The starting design was a 120-residue nanobody (VHH) sitting against the strands of a cold-shock protein from unclassified Candidatus Rokubacteria.

Target sequence: MDGQIKFYDESTAWGIILGDDGGLYVVRGTLRSGPPLQVGDRVVFEPRAAPGGPRAAGVQRVASAEVPPKTKE

Starting nanobody: EVQLVESGGGLVQAGGSLRLSCAASGFLSRIYFRTWYRQAPGKEREWVAAISSNGYTTYADSVKGRFTISRDNSKNTVYLQMNSLKPEDTAVYYCNVIQLPSSGQIENYWGQGTQVTVSS

Computed backbone of the complex, before any changes:
Amino acid sequence: MDGQIKFYDESTAWGIILGDDGGLYVVRGTLRSGPPLQVGDRVVFEPRAAPGGPRAAGVQRVASAEVPPKTKE
Amino acid sequence: EVQLVESGGGLVQAGGSLRLSCAASGFLSRIYFRTWYRQAPGKEREWVAAISSNGYTTYADSVKGRFTISRDNSKNTVYLQMNSLKPEDTAVYYCNVIQLPSSGQIENYWGQGTQVTVSS
């Protein structure tokens, strides 16, 4: 499933993905390589049922030749 | 355990405004994600807006510029200010919290919902 990171807390390594289905999925942990997950990142993941609600497994950032991310203001 | 109670729904004419409240009772974790969803009859639940524990806000495209999510941490309450309401905004509005307590086990709570009806 595809979705977008809507929240990620680096200190606890957990965050929230808004799936393309409109559901919220919990992500735990950090990526094995590359920059940390950031709000706005597009990701692909496997939805899983879990205690405390749906989780995102196998999270990978969608790397592509996209327009560079918007600069902070 | 956390309980969420929505309030502030009602009947309003198109172009009008309402402010919804979502009060949390119990202990909220320091790290959380609080969300408004809505569900119209015969439709799937639709994500509307969210505010994270660090204050970051985000909105669905259909409400951006019309709706504002905010919070009052002293009351453990999240608000949804809805302006320029349209008949298509008619739905039951639900609040949600997903949080990570010190136990490390993710918690997910829903409110009962409040009806918003926008007449043409």

All structures and binding effects here were computed rather than measured, so they may be mistaken. Numbering runs sequentially along each chain, without an antibody scheme.

CDR1 lay across target F7, W14, I16 and L24, CDR2 reached target K6, F7 and V39, and CDR3 stretched from target T12 and W14 toward V26 and R28. The framework took part too: binder Y37 hydrogen-bonded to the backbone of target G22, and binder W47 rested on target L18. Each design was compared with the incumbent, the best one up to that point, and all mutations were in the binder.

The first design was I31F+T58E. In CDR1, I31 had touched target F7, D9, T12 and W14, while T58 in CDR2 had hydrogen-bonded to target K6. Computed binding was about unchanged, so the start remained the incumbent. F31 kept only target T12 and W14, and E58 lay against target V39 instead of pairing with the lysine, as its charge might have suggested.

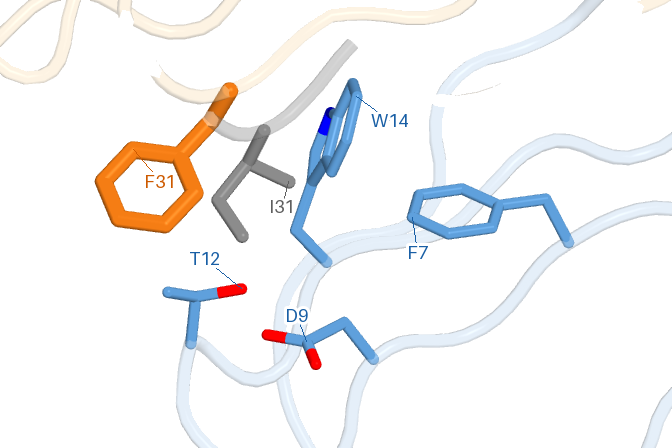
I31F beside target F7, D9, T12 and W14, with the old side chain gray, the new one orange and the target's residues blue. Each close-up shows one of several predicted models, with close polar atoms joined by dashes; the description keeps to bonds found in a majority of the models.

I106T changed a CDR3 residue that had nestled among target W14, V26, R28 and G52. It scored below the incumbent and was dropped. The complex could not be modelled reliably, but a smaller, more polar side chain plausibly covered that patch less well in this background.

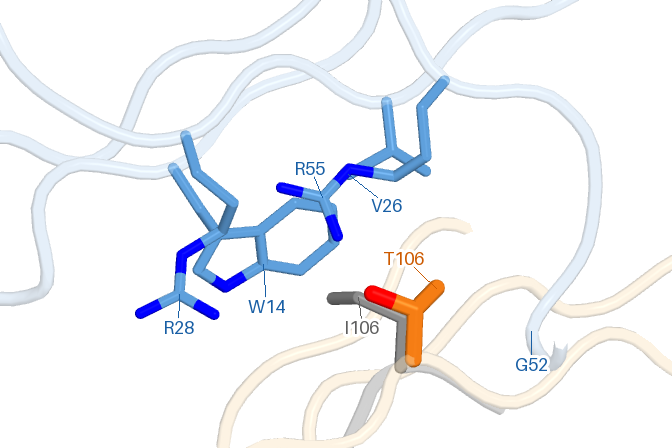
I106T among target W14, V26, R28, G52 and R55.

Y32F+N54M altered two peripheral residues: Y32 in CDR1 had grazed target F7 and W14, and N54 in CDR2 had grazed target F7. The pair underperformed in silico and was not kept. No dependable placement emerged, and such faint original contacts explained neither the loss nor which mutation caused it.

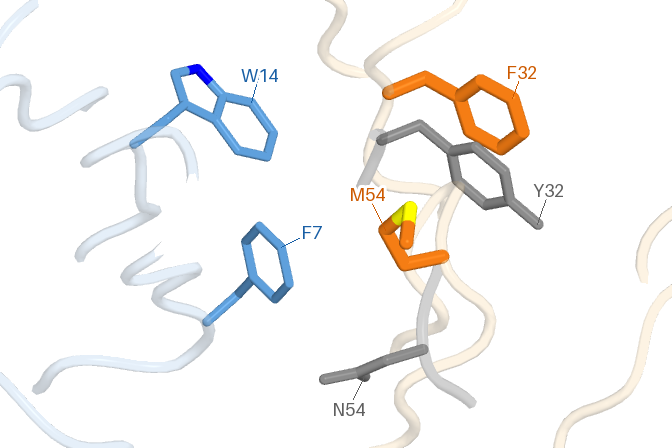
Y32F and N54M near target F7 and W14.

I98N+I106L replaced two CDR3 isoleucines. I98 had rested on target W14, I16 and L24, and I106 on target W14, V26, R28 and G52. Computed binding went down sharply, and the incumbent stayed. The new geometry was uncertain. An amide against a hydrophobic surface was a likely cost, though leucine's different branching may also have mattered.

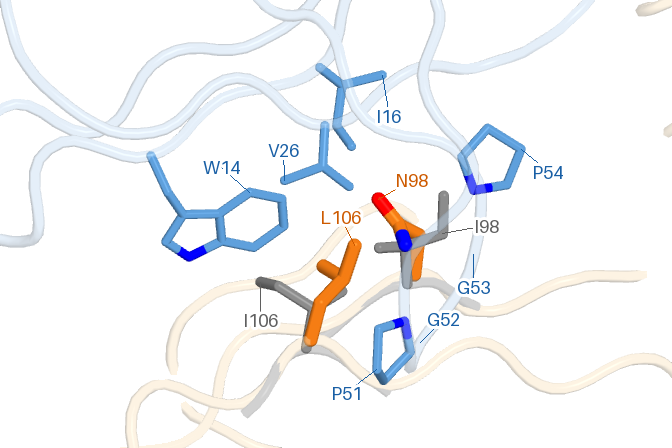
I98N+I106L laid onto the earlier design's pose, with target W14, I16, V26 and P51 through P54.

F33M changed the CDR1 ring that had spanned target K6, F7, I16 and L24. This design was predicted to bind much more weakly and was discarded. It gave no trustworthy structure. Methionine is also hydrophobic, so the missing ingredient was probably the broad, rigid face of the ring.

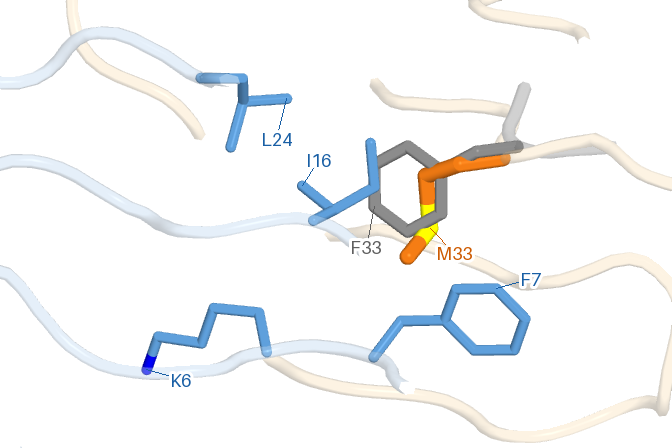
F33M with target K6, F7, I16 and L24.

Y56R swapped a CDR2 tyrosine that had leaned on target V39. It outperformed the start in silico and became the incumbent. R56 still touched target V39, while binder T58 lost its hydrogen bond to target K6. Arginine's aliphatic stem may have preserved the packing while its charged tip suited the solvent, but the contacts did not explain the gain.

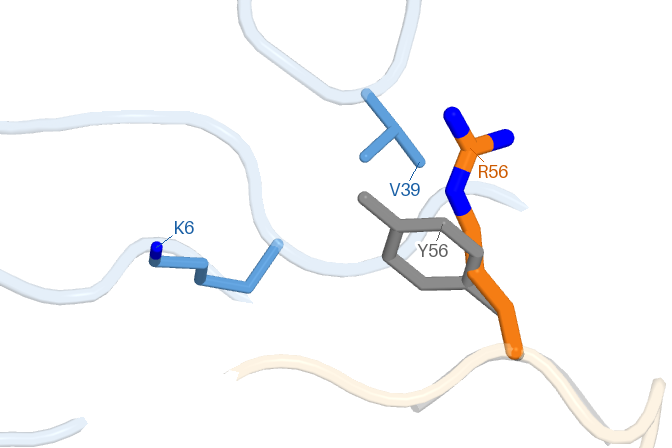
Y56R near target K6 and V39.

With R56 carried forward, F33I replaced the ring lying over target K6, F7, I16 and L24. It was predicted to destabilize the complex severely and was rejected. Its binding mode was unresolved. Together with F33M, it suggested that neither a flexible nor a branched hydrophobe could stand in for the aromatic shape.

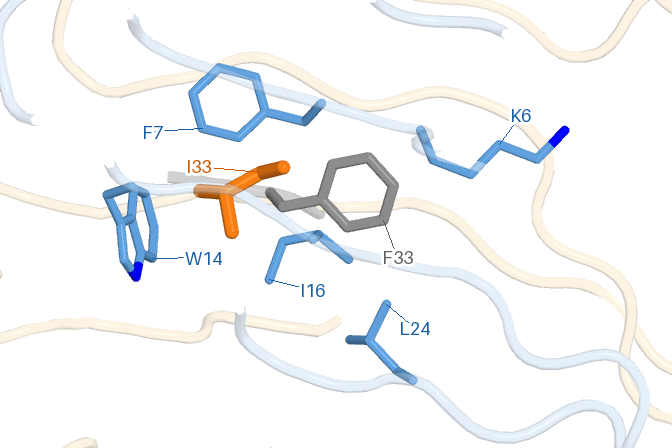
F33I with target K6, F7, W14, I16 and L24.

In Y32R+L100W, the old tyrosine had only brushed target F7, while L100 in CDR3 had contacted target T12 and W14. The design scored far below the incumbent and was set aside. It could not be placed with confidence. Tryptophan may have crowded the site, or the new positive charge may have been unwelcome; the two effects could not be separated.

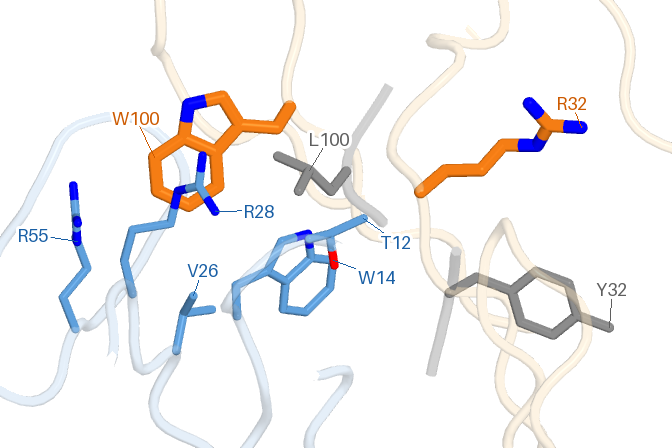
Y32R and L100W with target T12, W14, V26, R28 and R55.

I98V trimmed one carbon from the side chain touching target W14, I16 and L24. Computed binding fell steeply, so isoleucine stayed. There was no reliable model to inspect, but so large a response to so conservative a change suggested that the position needed a close fit as well as hydrophobicity.

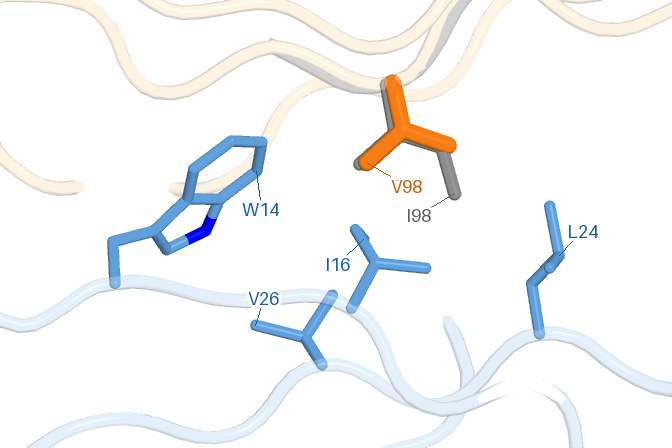
I98V laid onto the earlier design's pose, with target W14, I16, L24 and V26.

I31N put an amide where isoleucine had met target F7, D9, T12 and W14. The design was predicted to bind more tightly, and N31 joined R56 in the incumbent. N31 hydrogen-bonded to target T12 and W14 and still lay against the tryptophan. Binder I106 picked up contact with target R28, while binder L100 lost target T12. This partly polar edge probably suited a hydrogen-bonding residue better than isoleucine or the phenylalanine tried earlier.

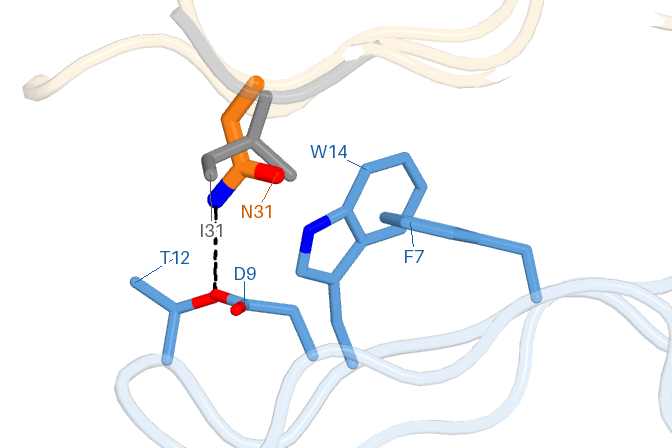
I31N beside target F7, D9, T12 and W14.

I106T then came up on the N31 and R56 background, where I106 touched target W14, V26, R28, G52 and R55. It scored about level with the incumbent and was not adopted. T106 traded that packing for a hydrogen bond to target W14. Meanwhile binder N31 gained target F7 and D9, and binder N54 also settled against target F7. These contacts may have offset a loss that went uncompensated in the starting design.

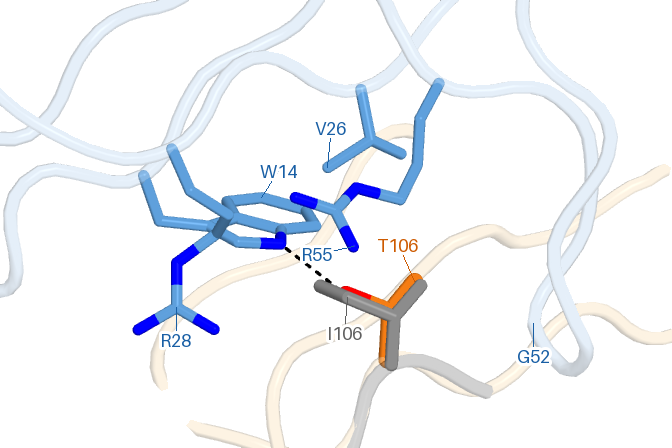
I106T with target W14, V26, R28, G52 and R55.

I98K introduced a charge where isoleucine had sat on target W14, I16 and L24. It underperformed badly in silico and was dropped. K98 touched target W14 and V26, leaving I16 and L24. Binder F33 lost target K6 and L24, and binder W47 gained contacts with target G22 and L24. The hydrophobic centre apparently could not accommodate lysine without rearranging.

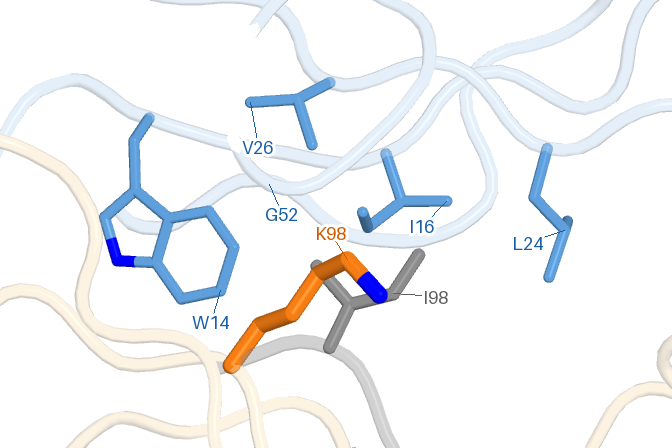
I98K among target W14, I16, L24, V26 and G52.

G104A added a methyl group to a CDR3 residue whose backbone had hydrogen-bonded to target R28. Predicted binding held steady, and the incumbent kept its glycine. A104 made the same bond, and binder T58 regained its hydrogen bond to target K6. A backbone interaction could presumably tolerate a small side chain.

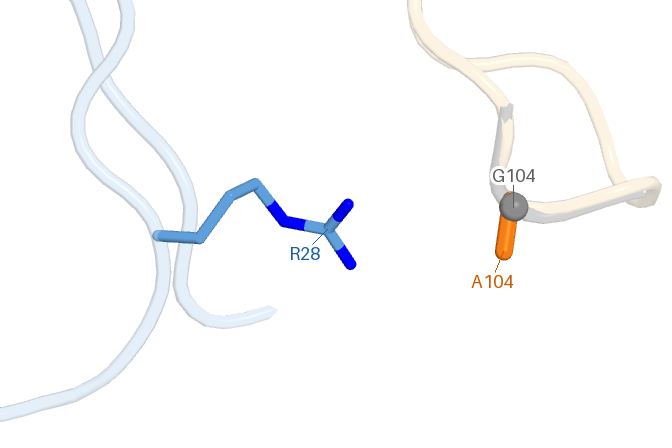
G104A next to target R28.

Y32W+P101L changed a tyrosine that had skimmed target F7 and W14 and a CDR3 proline with no consistent target contact. Computed binding went up, and both mutations entered the incumbent. W32 only brushed target W14, and L101 still had no steady partner. Binder L100 recovered target T12, while binder I106 lost target R28. Direct contacts did not explain the gain; altered loop shape was a possibility, and neither mutation could be credited alone.

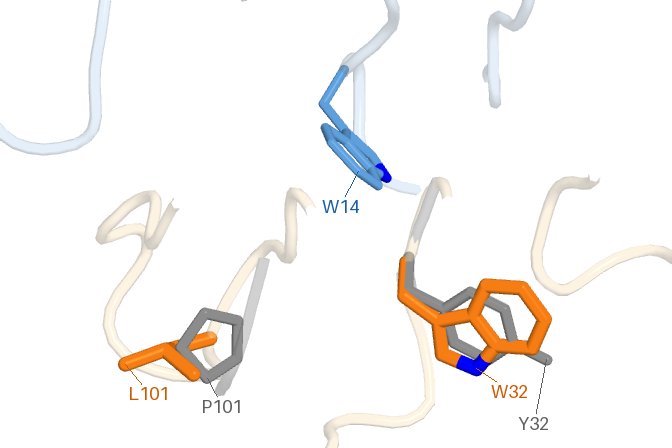
Y32W and P101L with target W14.

R56F+G104Y placed aromatics where R56 had touched target V39 and G104 had bonded through its backbone to target R28. The pair was predicted to destabilize the complex and was not kept. F56 made no lasting contact, and Y104 hardly reached target R28, whose hydrogen bond passed to the backbone of binder S103. Binder T58 also lost target K6, and binder I106 lost target W14. Tyrosine's bulk may have shifted CDR3 where alanine had not, though losing the arginine could also have contributed.

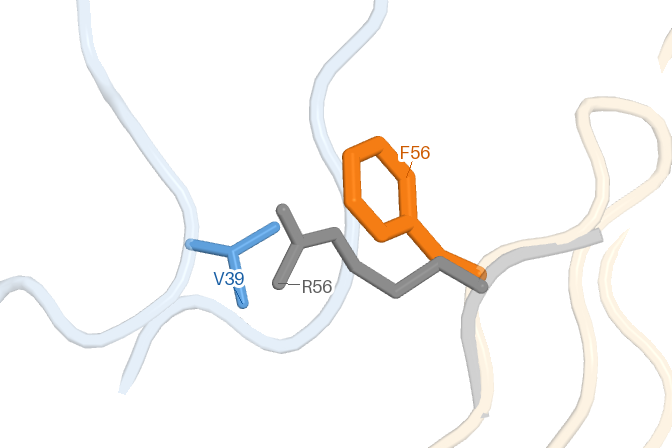
R56F near target V39.

N31G+T35Y changed two CDR1 residues: N31, which by then simply rested on target W14, and T35, which touched target L24. The design scored far below the incumbent and was discarded. No convincing arrangement was found. Glycine removed the side chain facing the tryptophan, and tyrosine may have been too large beside target L24; either could have been responsible.

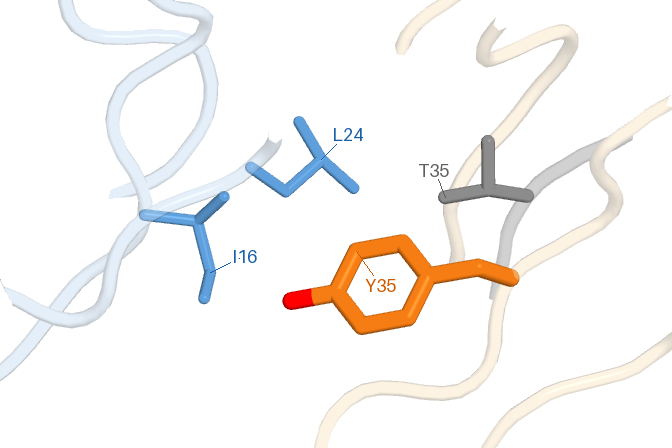
T35Y with target I16 and L24.

The best design overall was I31N+Y32W+Y56R+P101L. It was predicted to bind much more tightly than the start, with a confidently modelled interface.

Final nanobody: EVQLVESGGGLVQAGGSLRLSCAASGFLSRNWFRTWYRQAPGKEREWVAAISSNGRTTYADSVKGRFTISRDNSKNTVYLQMNSLKPEDTAVYYCNVIQLLSSGQIENYWGQGTQVTVSS

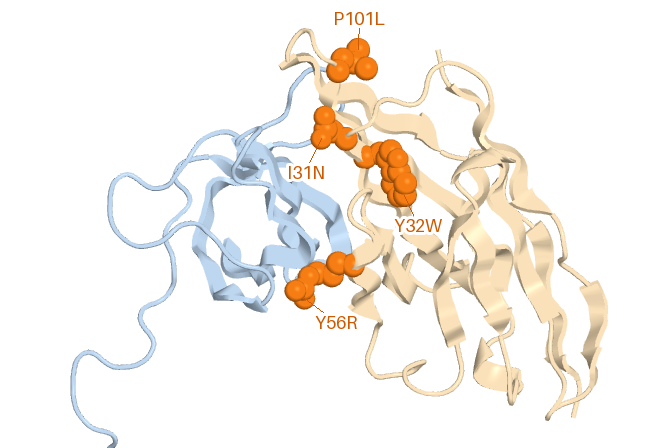
The whole final complex, with the target pale blue, the binder pale orange and the side chains that differ from the start as orange spheres.

Taken together, the predictions favored a closely fitted hydrophobic centre over target F7, I16 and L24, supplied by an aromatic ring at binder position 33 and isoleucine at 98. Around it, binder T35, Y37 and W47 covered target L24, G22 and L18, while binder L100 and I106 flanked target W14. Isoleucine was the safer choice at 106, since threonine at best broke even. Glycine or alanine at 104 preserved the backbone bond to target R28.

The predicted gains came at the edges: a small polar side chain at binder position 31 near target T12 and W14, arginine at 56 beside target V39, and binder W32 and L101 as a pair. The predictions argued most strongly against replacing the ring at 33 with a non-aromatic side chain, or shrinking or charging 98. Bulky aromatics at 35, 100 and 104 also looked worth avoiding, though each was tested only alongside another mutation.